Reading the interface of a minibinder, one mutant at a time

Target, an HTH psq-type domain-containing protein from Aromia moschata (possibly a single domain of it): MEPKQKIRKKRKIIANHEARMKISQLCEEYQVPRSTVQHILKTKDKIKDACVKIERLQGNCASRKHIG

Starting design, a 93-residue minibinder: SLQRMYDTLEPRLNDANFVIRRARRLGKRRTLRRAIRLRNALNRFMIRILRLIIMANDGDPDFRRELRRARRDFRRFDRDSLRAARRLMRAVQ

The starting binder lays its second helix against a helical stretch of the target. Binder Asn43, Ile47, Leu50 and Ile54 form a stripe facing target Ala50, Lys53, Ile54 and Leu57. Binder Tyr6, on the first helix, also meets target Lys53, while Asn57, in a binder loop, rests on target Thr43 and Ile47.

All structures and changes in binding here come from prediction, not measurement. Each mutant is compared with the parent sequence, meaning the best design so far.

Problem: What happens when R24Q removes a charge from the binder's first helix and L50W enlarges a side chain on the second?

Solution: Predicted binding is reduced. Binder Arg24 lies near the similarly positive target Arg64, and binder Leu50 nestles among target Ala50, Lys53 and Ile54. The mutant cannot be placed reliably, so its contacts are unknown. Crowding by tryptophan may outweigh any relief of repulsion, but the effects cannot be separated.

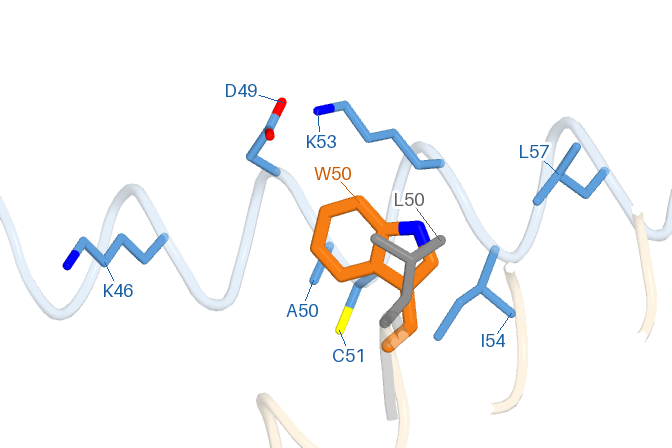
L50W overlaid on the parent's pose near target Ala50, Lys53 and Ile54, with the old side chain gray, the new one orange and target residues blue. Dashes in these pictures mark polar contacts in a single prediction; the text follows the consensus of the predictions, so the two can differ.

Problem: How does the binder fare with L50K and I54D, which put charges on its second helix?

Solution: It underperforms in silico. Both original side chains lie against target Ala50, and no dependable complex emerges without them. Burying a charge means stripping away its water, a cost this largely nonpolar patch probably cannot repay.

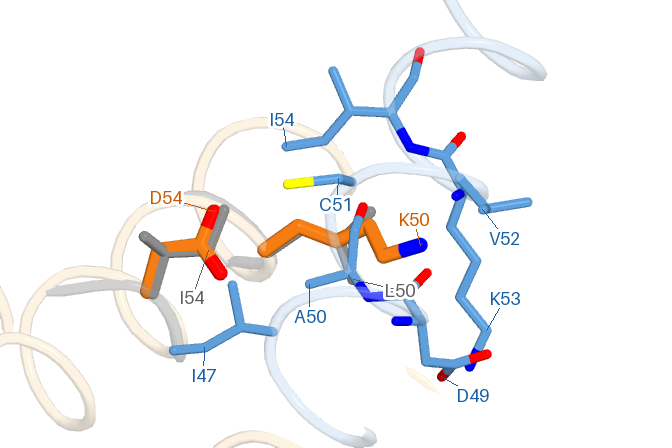
L50K and I54D overlaid near target Ile47, Ala50 and Lys53.

Problem: R24N takes an arginine from the first helix, and M46R adds one to the second. What follows?

Solution: The modelled interaction gets weaker. In the parent sequence, Arg24 is near target Arg64 and Met46 only grazes target Leu57. A charge beside that leucine could be unwelcome, though with paired mutations and an uncertain structure the cause stays open.

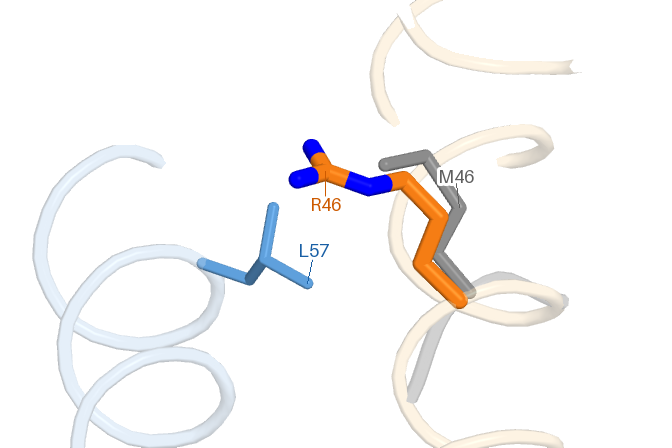
M46R overlaid beside target Leu57.

Problem: What does N43W, a large aromatic on the second helix, do alone?

Solution: It lowers predicted binding. Binder Asn43 both rests against target Leu57 and hydrogen-bonds to its backbone. Tryptophan's placement is unresolved, but its ring is unlikely to reproduce the geometry of that small amide.

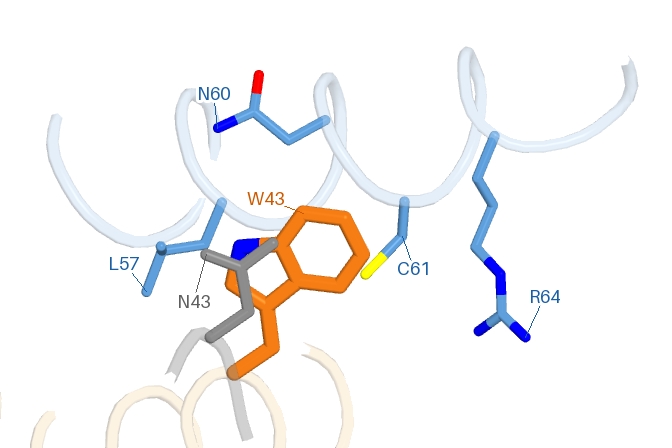
N43W with target Leu57, Asn60, Cys61 and Arg64.

Problem: L50M exchanges one medium-sized hydrophobic residue for another. Does it matter?

Solution: Yes, the mutant underperforms in silico and has no well-defined position on the target. Methionine is unbranched and more flexible, so leucine's fit against target Ala50, Lys53 and Ile54 may depend on shape as well as hydrophobicity.

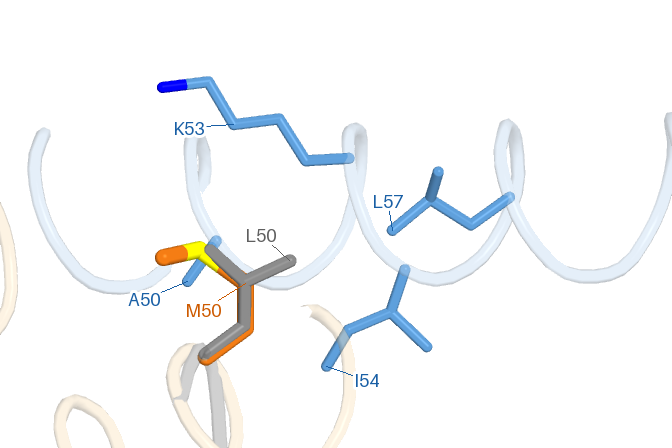
L50M overlaid among target Ala50, Lys53, Ile54 and Leu57.

Problem: What comes of R51Q, which makes a second-helix position neutral but leaves it polar?

Solution: Predicted binding is essentially unchanged, and the parent sequence stays. Binder Arg51 merely brushes target Ile54 and Gln58, and glutamine's contacts cannot be assigned. The arginine seems to offer little net benefit over a neutral amide.

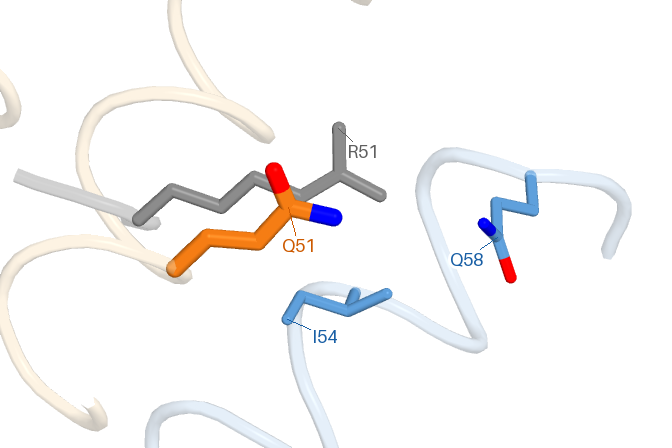
R51Q with target Ile54 and Gln58.

Problem: N43F and I47F set aromatic rings on successive turns of the second helix. How does this mutant compare?

Solution: Its modelled interaction is weaker, with no trustworthy arrangement of the chains. Phenylalanine's side chain cannot make binder Asn43's hydrogen bond, and it may fit poorly where binder Ile47 meets target Ile54 and Leu57. Either mutation could be responsible.

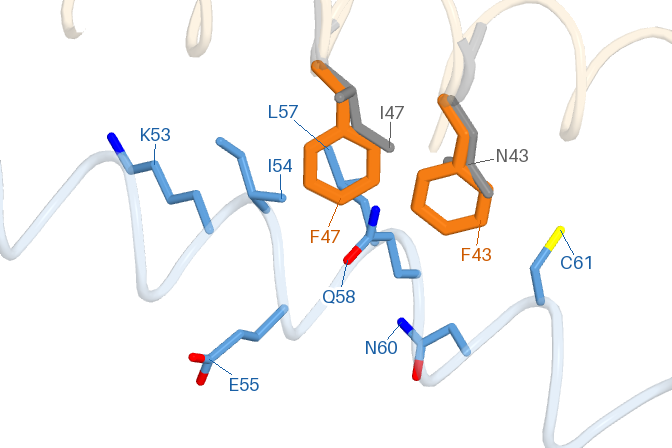
N43F and I47F overlaid near target Ile54, Leu57 and Gln58.

Problem: L50F places a flat hydrophobic ring within the stripe. What is its effect?

Solution: This mutant underperforms in silico. The leucine it replaces sits against target Ala50, Lys53 and Ile54, but where the ring settles is unclear. Taken with the methionine result, this suggests that the site prefers leucine's compact, branched shape to a longer or bulkier one.

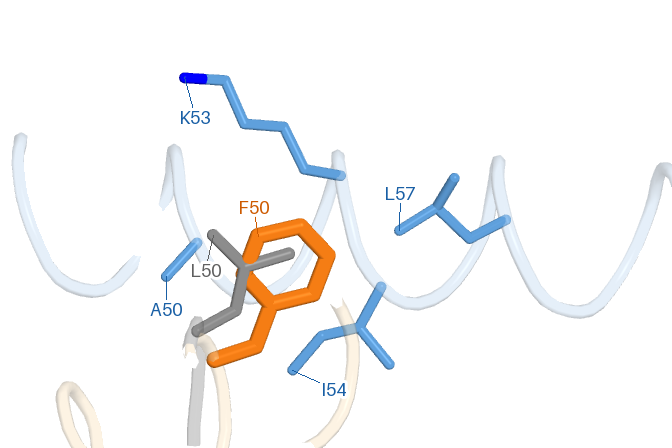
L50F overlaid among target Ala50, Lys53, Ile54 and Leu57.

Problem: Suppose two isoleucines on the second helix change together, through I47L and I54S. What then?

Solution: Predicted binding falls. Leucine moves the branch point of the side chain facing target Ile54 and Leu57, while serine leaves a small polar group where isoleucine covers target Ala50. Lost nonpolar packing is plausible, although the new contacts are uncertain and neither mutation is tested alone.

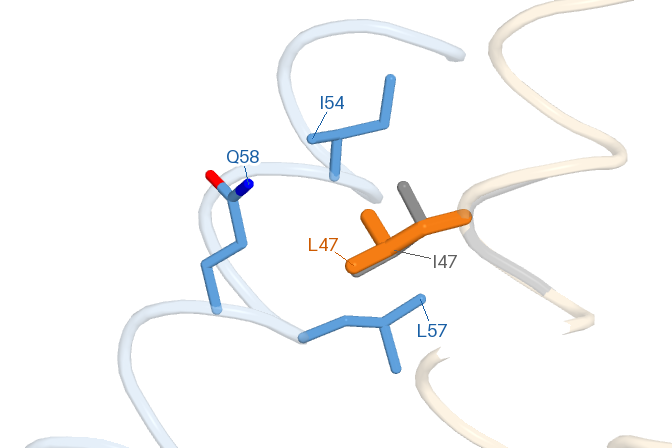
I47L overlaid near target Ile54, Leu57 and Gln58.

Problem: How does the design respond to N43G, which leaves that position without a side chain?

Solution: The modelled interaction weakens, and the complex is poorly defined. Glycine has no amide to offer the backbone of target Leu57, and its flexibility tends to destabilize helices. Since both larger and smaller replacements fall short, asparagine's particular mix of packing and hydrogen bonding probably matters.

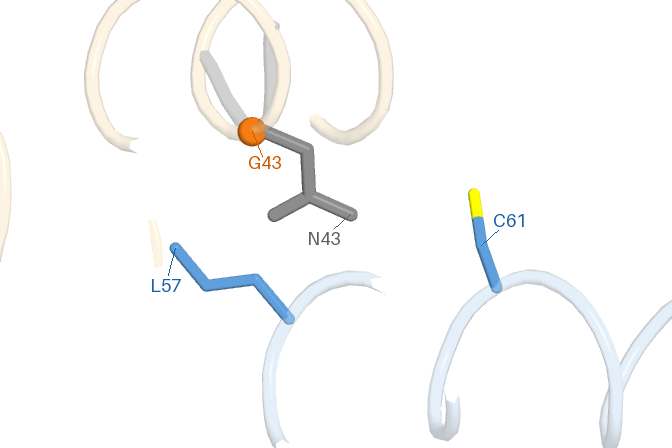
N43G overlaid beside target Leu57 and Cys61.

Problem: L50Q introduces a neutral, polar side chain of roughly leucine's size. Where does that leave the binder?

Solution: Predicted binding is reduced. No reliable structure shows the new contacts, but an amide set against target Ala50 and Ile54 would probably lose water without finding a hydrogen-bond partner. The starting design remains the parent sequence.

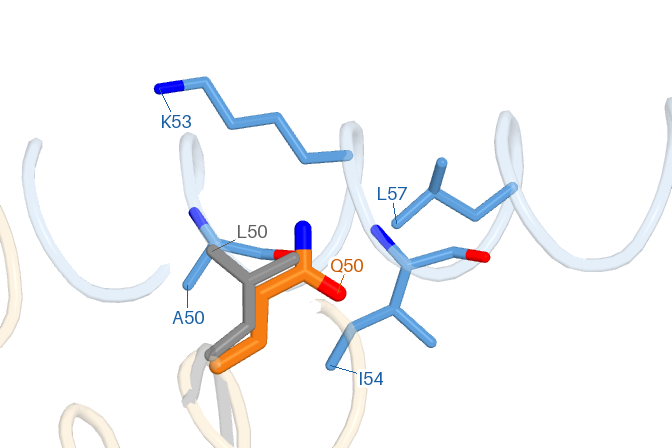
L50Q overlaid among target Ala50, Lys53, Ile54 and Leu57.

Problem: R51M trades a charged side chain beside the stripe for a nonpolar one. What is the result?

Solution: Predicted binding is greatly improved, and this mutant becomes the parent sequence. Where arginine only skims target Ile54 and Gln58, binder Met51 lies against target Ile7, near the target's N-terminus. Other contacts appear too: binder Ile54 meets target Ile7 and makes a backbone hydrogen bond to target Lys10, while binder Asp60 forms a salt bridge with target Lys6. Glutamine also removes the charge, yet makes little difference, so the gain likely comes from giving target Ile7 a hydrophobic partner.

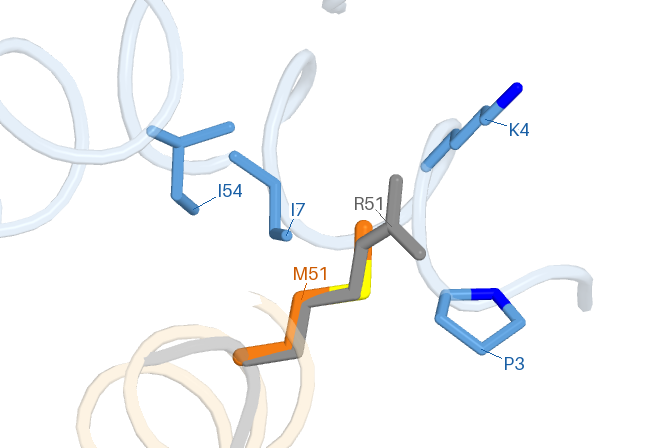
R51M with the earlier binder overlaid on the new pose, near target Pro3, Lys4, Ile7 and Ile54.

Problem: What do R39H and M51Q, both on the second helix, do together?

Solution: The modelled interaction gets much weaker, so neither is kept. In the parent sequence, Arg39 now lies against target Asn60 and hydrogen-bonds to its backbone, and Met51 covers target Ile7. The mutant cannot be positioned with any certainty. Histidine may be too short for that hydrogen bond, but the earlier glutamine result suggests that losing methionine could explain much of the drop.

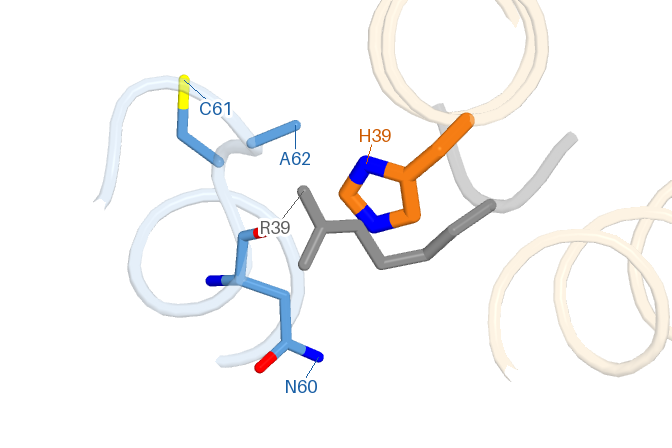
R39H with target Asn60, Cys61 and Ala62.

Problem: Y6F removes a hydroxyl from the first helix, and I53L swaps one isomer for another on the second. How does the pair perform?

Solution: It underperforms in silico by a wide margin. Binder Tyr6 rests on target Lys53 and binder Ile53 on target Lys46, while their replacements have no dependable placement. Those contacts do not explain so large an effect from such conservative mutations, and either could be the cause.

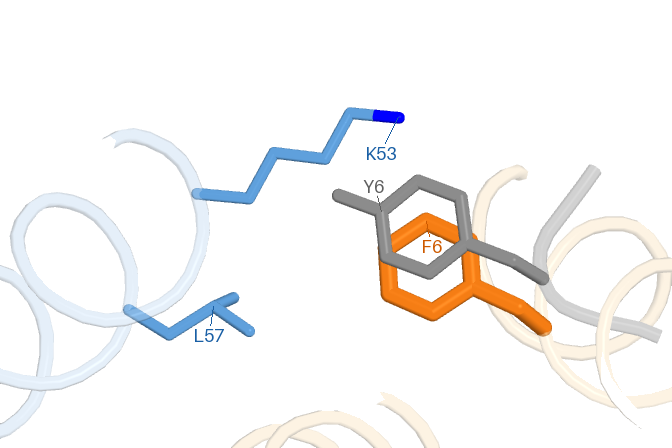
Y6F beside target Lys53 and Leu57.

Problem: At the end of the second helix, M55L replaces an unbranched side chain with a branched one. What changes?

Solution: The mutant outperforms the parent sequence in silico, and M55L is carried forward with R51M. Binder Met55 hardly reaches target Lys10, whereas Leu55 settles against target Pro3, Lys6 and Ile7. Leucine's shape probably suits the nonpolar surface formed by the proline ring, the lysine's carbon chain and the isoleucine.

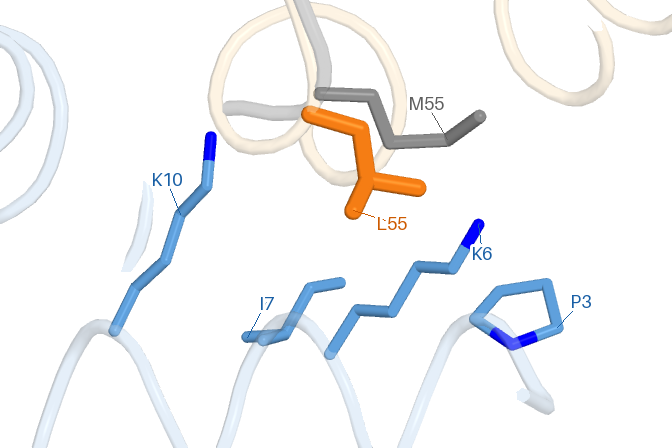
M55L among target Pro3, Lys6, Ile7 and Lys10.

Problem: A56D puts an acid in the loop after the second helix, and F63Y adds a hydroxyl on the third. What is the outcome?

Solution: The modelled interaction gets stronger, and both mutations are kept. Binder Ala56 has no consistent partner on the target, but Asp56 hydrogen-bonds to target His39, and binder Leu55 gains a backbone hydrogen bond to target Lys10. A negative charge may also suit this lysine-rich surface. Binder position 63 makes no lasting target contact with either side chain. Aspartate is thus the likelier contributor, though an indirect effect of tyrosine cannot be excluded.

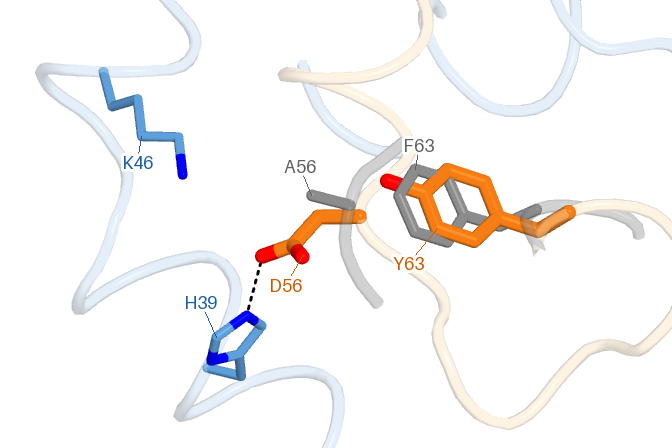
A56D and F63Y with target His39 and Lys46.

The best design overall carries R51M, M55L, A56D and F63Y. Its predicted binding is far better than that of the starting design, and its interface is modelled with confidence.

Final sequence: SLQRMYDTLEPRLNDANFVIRRARRLGKRRTLRRAIRLRNALNRFMIRILMLIILDNDGDPDYRRELRRARRDFRRFDRDSLRAARRLMRAVQ

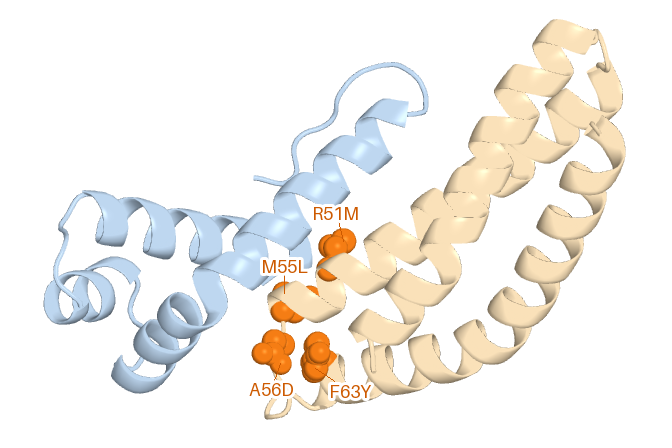
The whole final complex, with the target pale blue, the binder pale orange and the side chains that differ from the start as orange spheres.

Against this target, the predictions favor a helix with a stripe of branched hydrophobic side chains. Binder Ile47, Leu50 and Ile54 together cover target Ala50, Lys53, Ile54 and Leu57, with leucine preferred over every alternative tried at binder position 50. At one end, binder Asn43 supplies a small amide for the backbone of target Leu57. Along the flank, binder Tyr6, Met46 and Ile53 meet target Lys53, Leu57 and Lys46 respectively and appear worth keeping, although each is mutated only as part of a pair.

The predictions also favor extending that nonpolar face toward target Pro3 and Ile7, with methionine at binder position 51 and leucine at 55. Polar contacts border this patch: the binder backbone at positions 54 and 55 bonds to target Lys10, and binder Asp56 and Asp60 pair with target His39 and Lys6. They disfavor charges, polar groups or aromatic rings in the hydrophobic stripe, a bulky ring or glycine at binder position 43, and arginine or glutamine at binder position 51.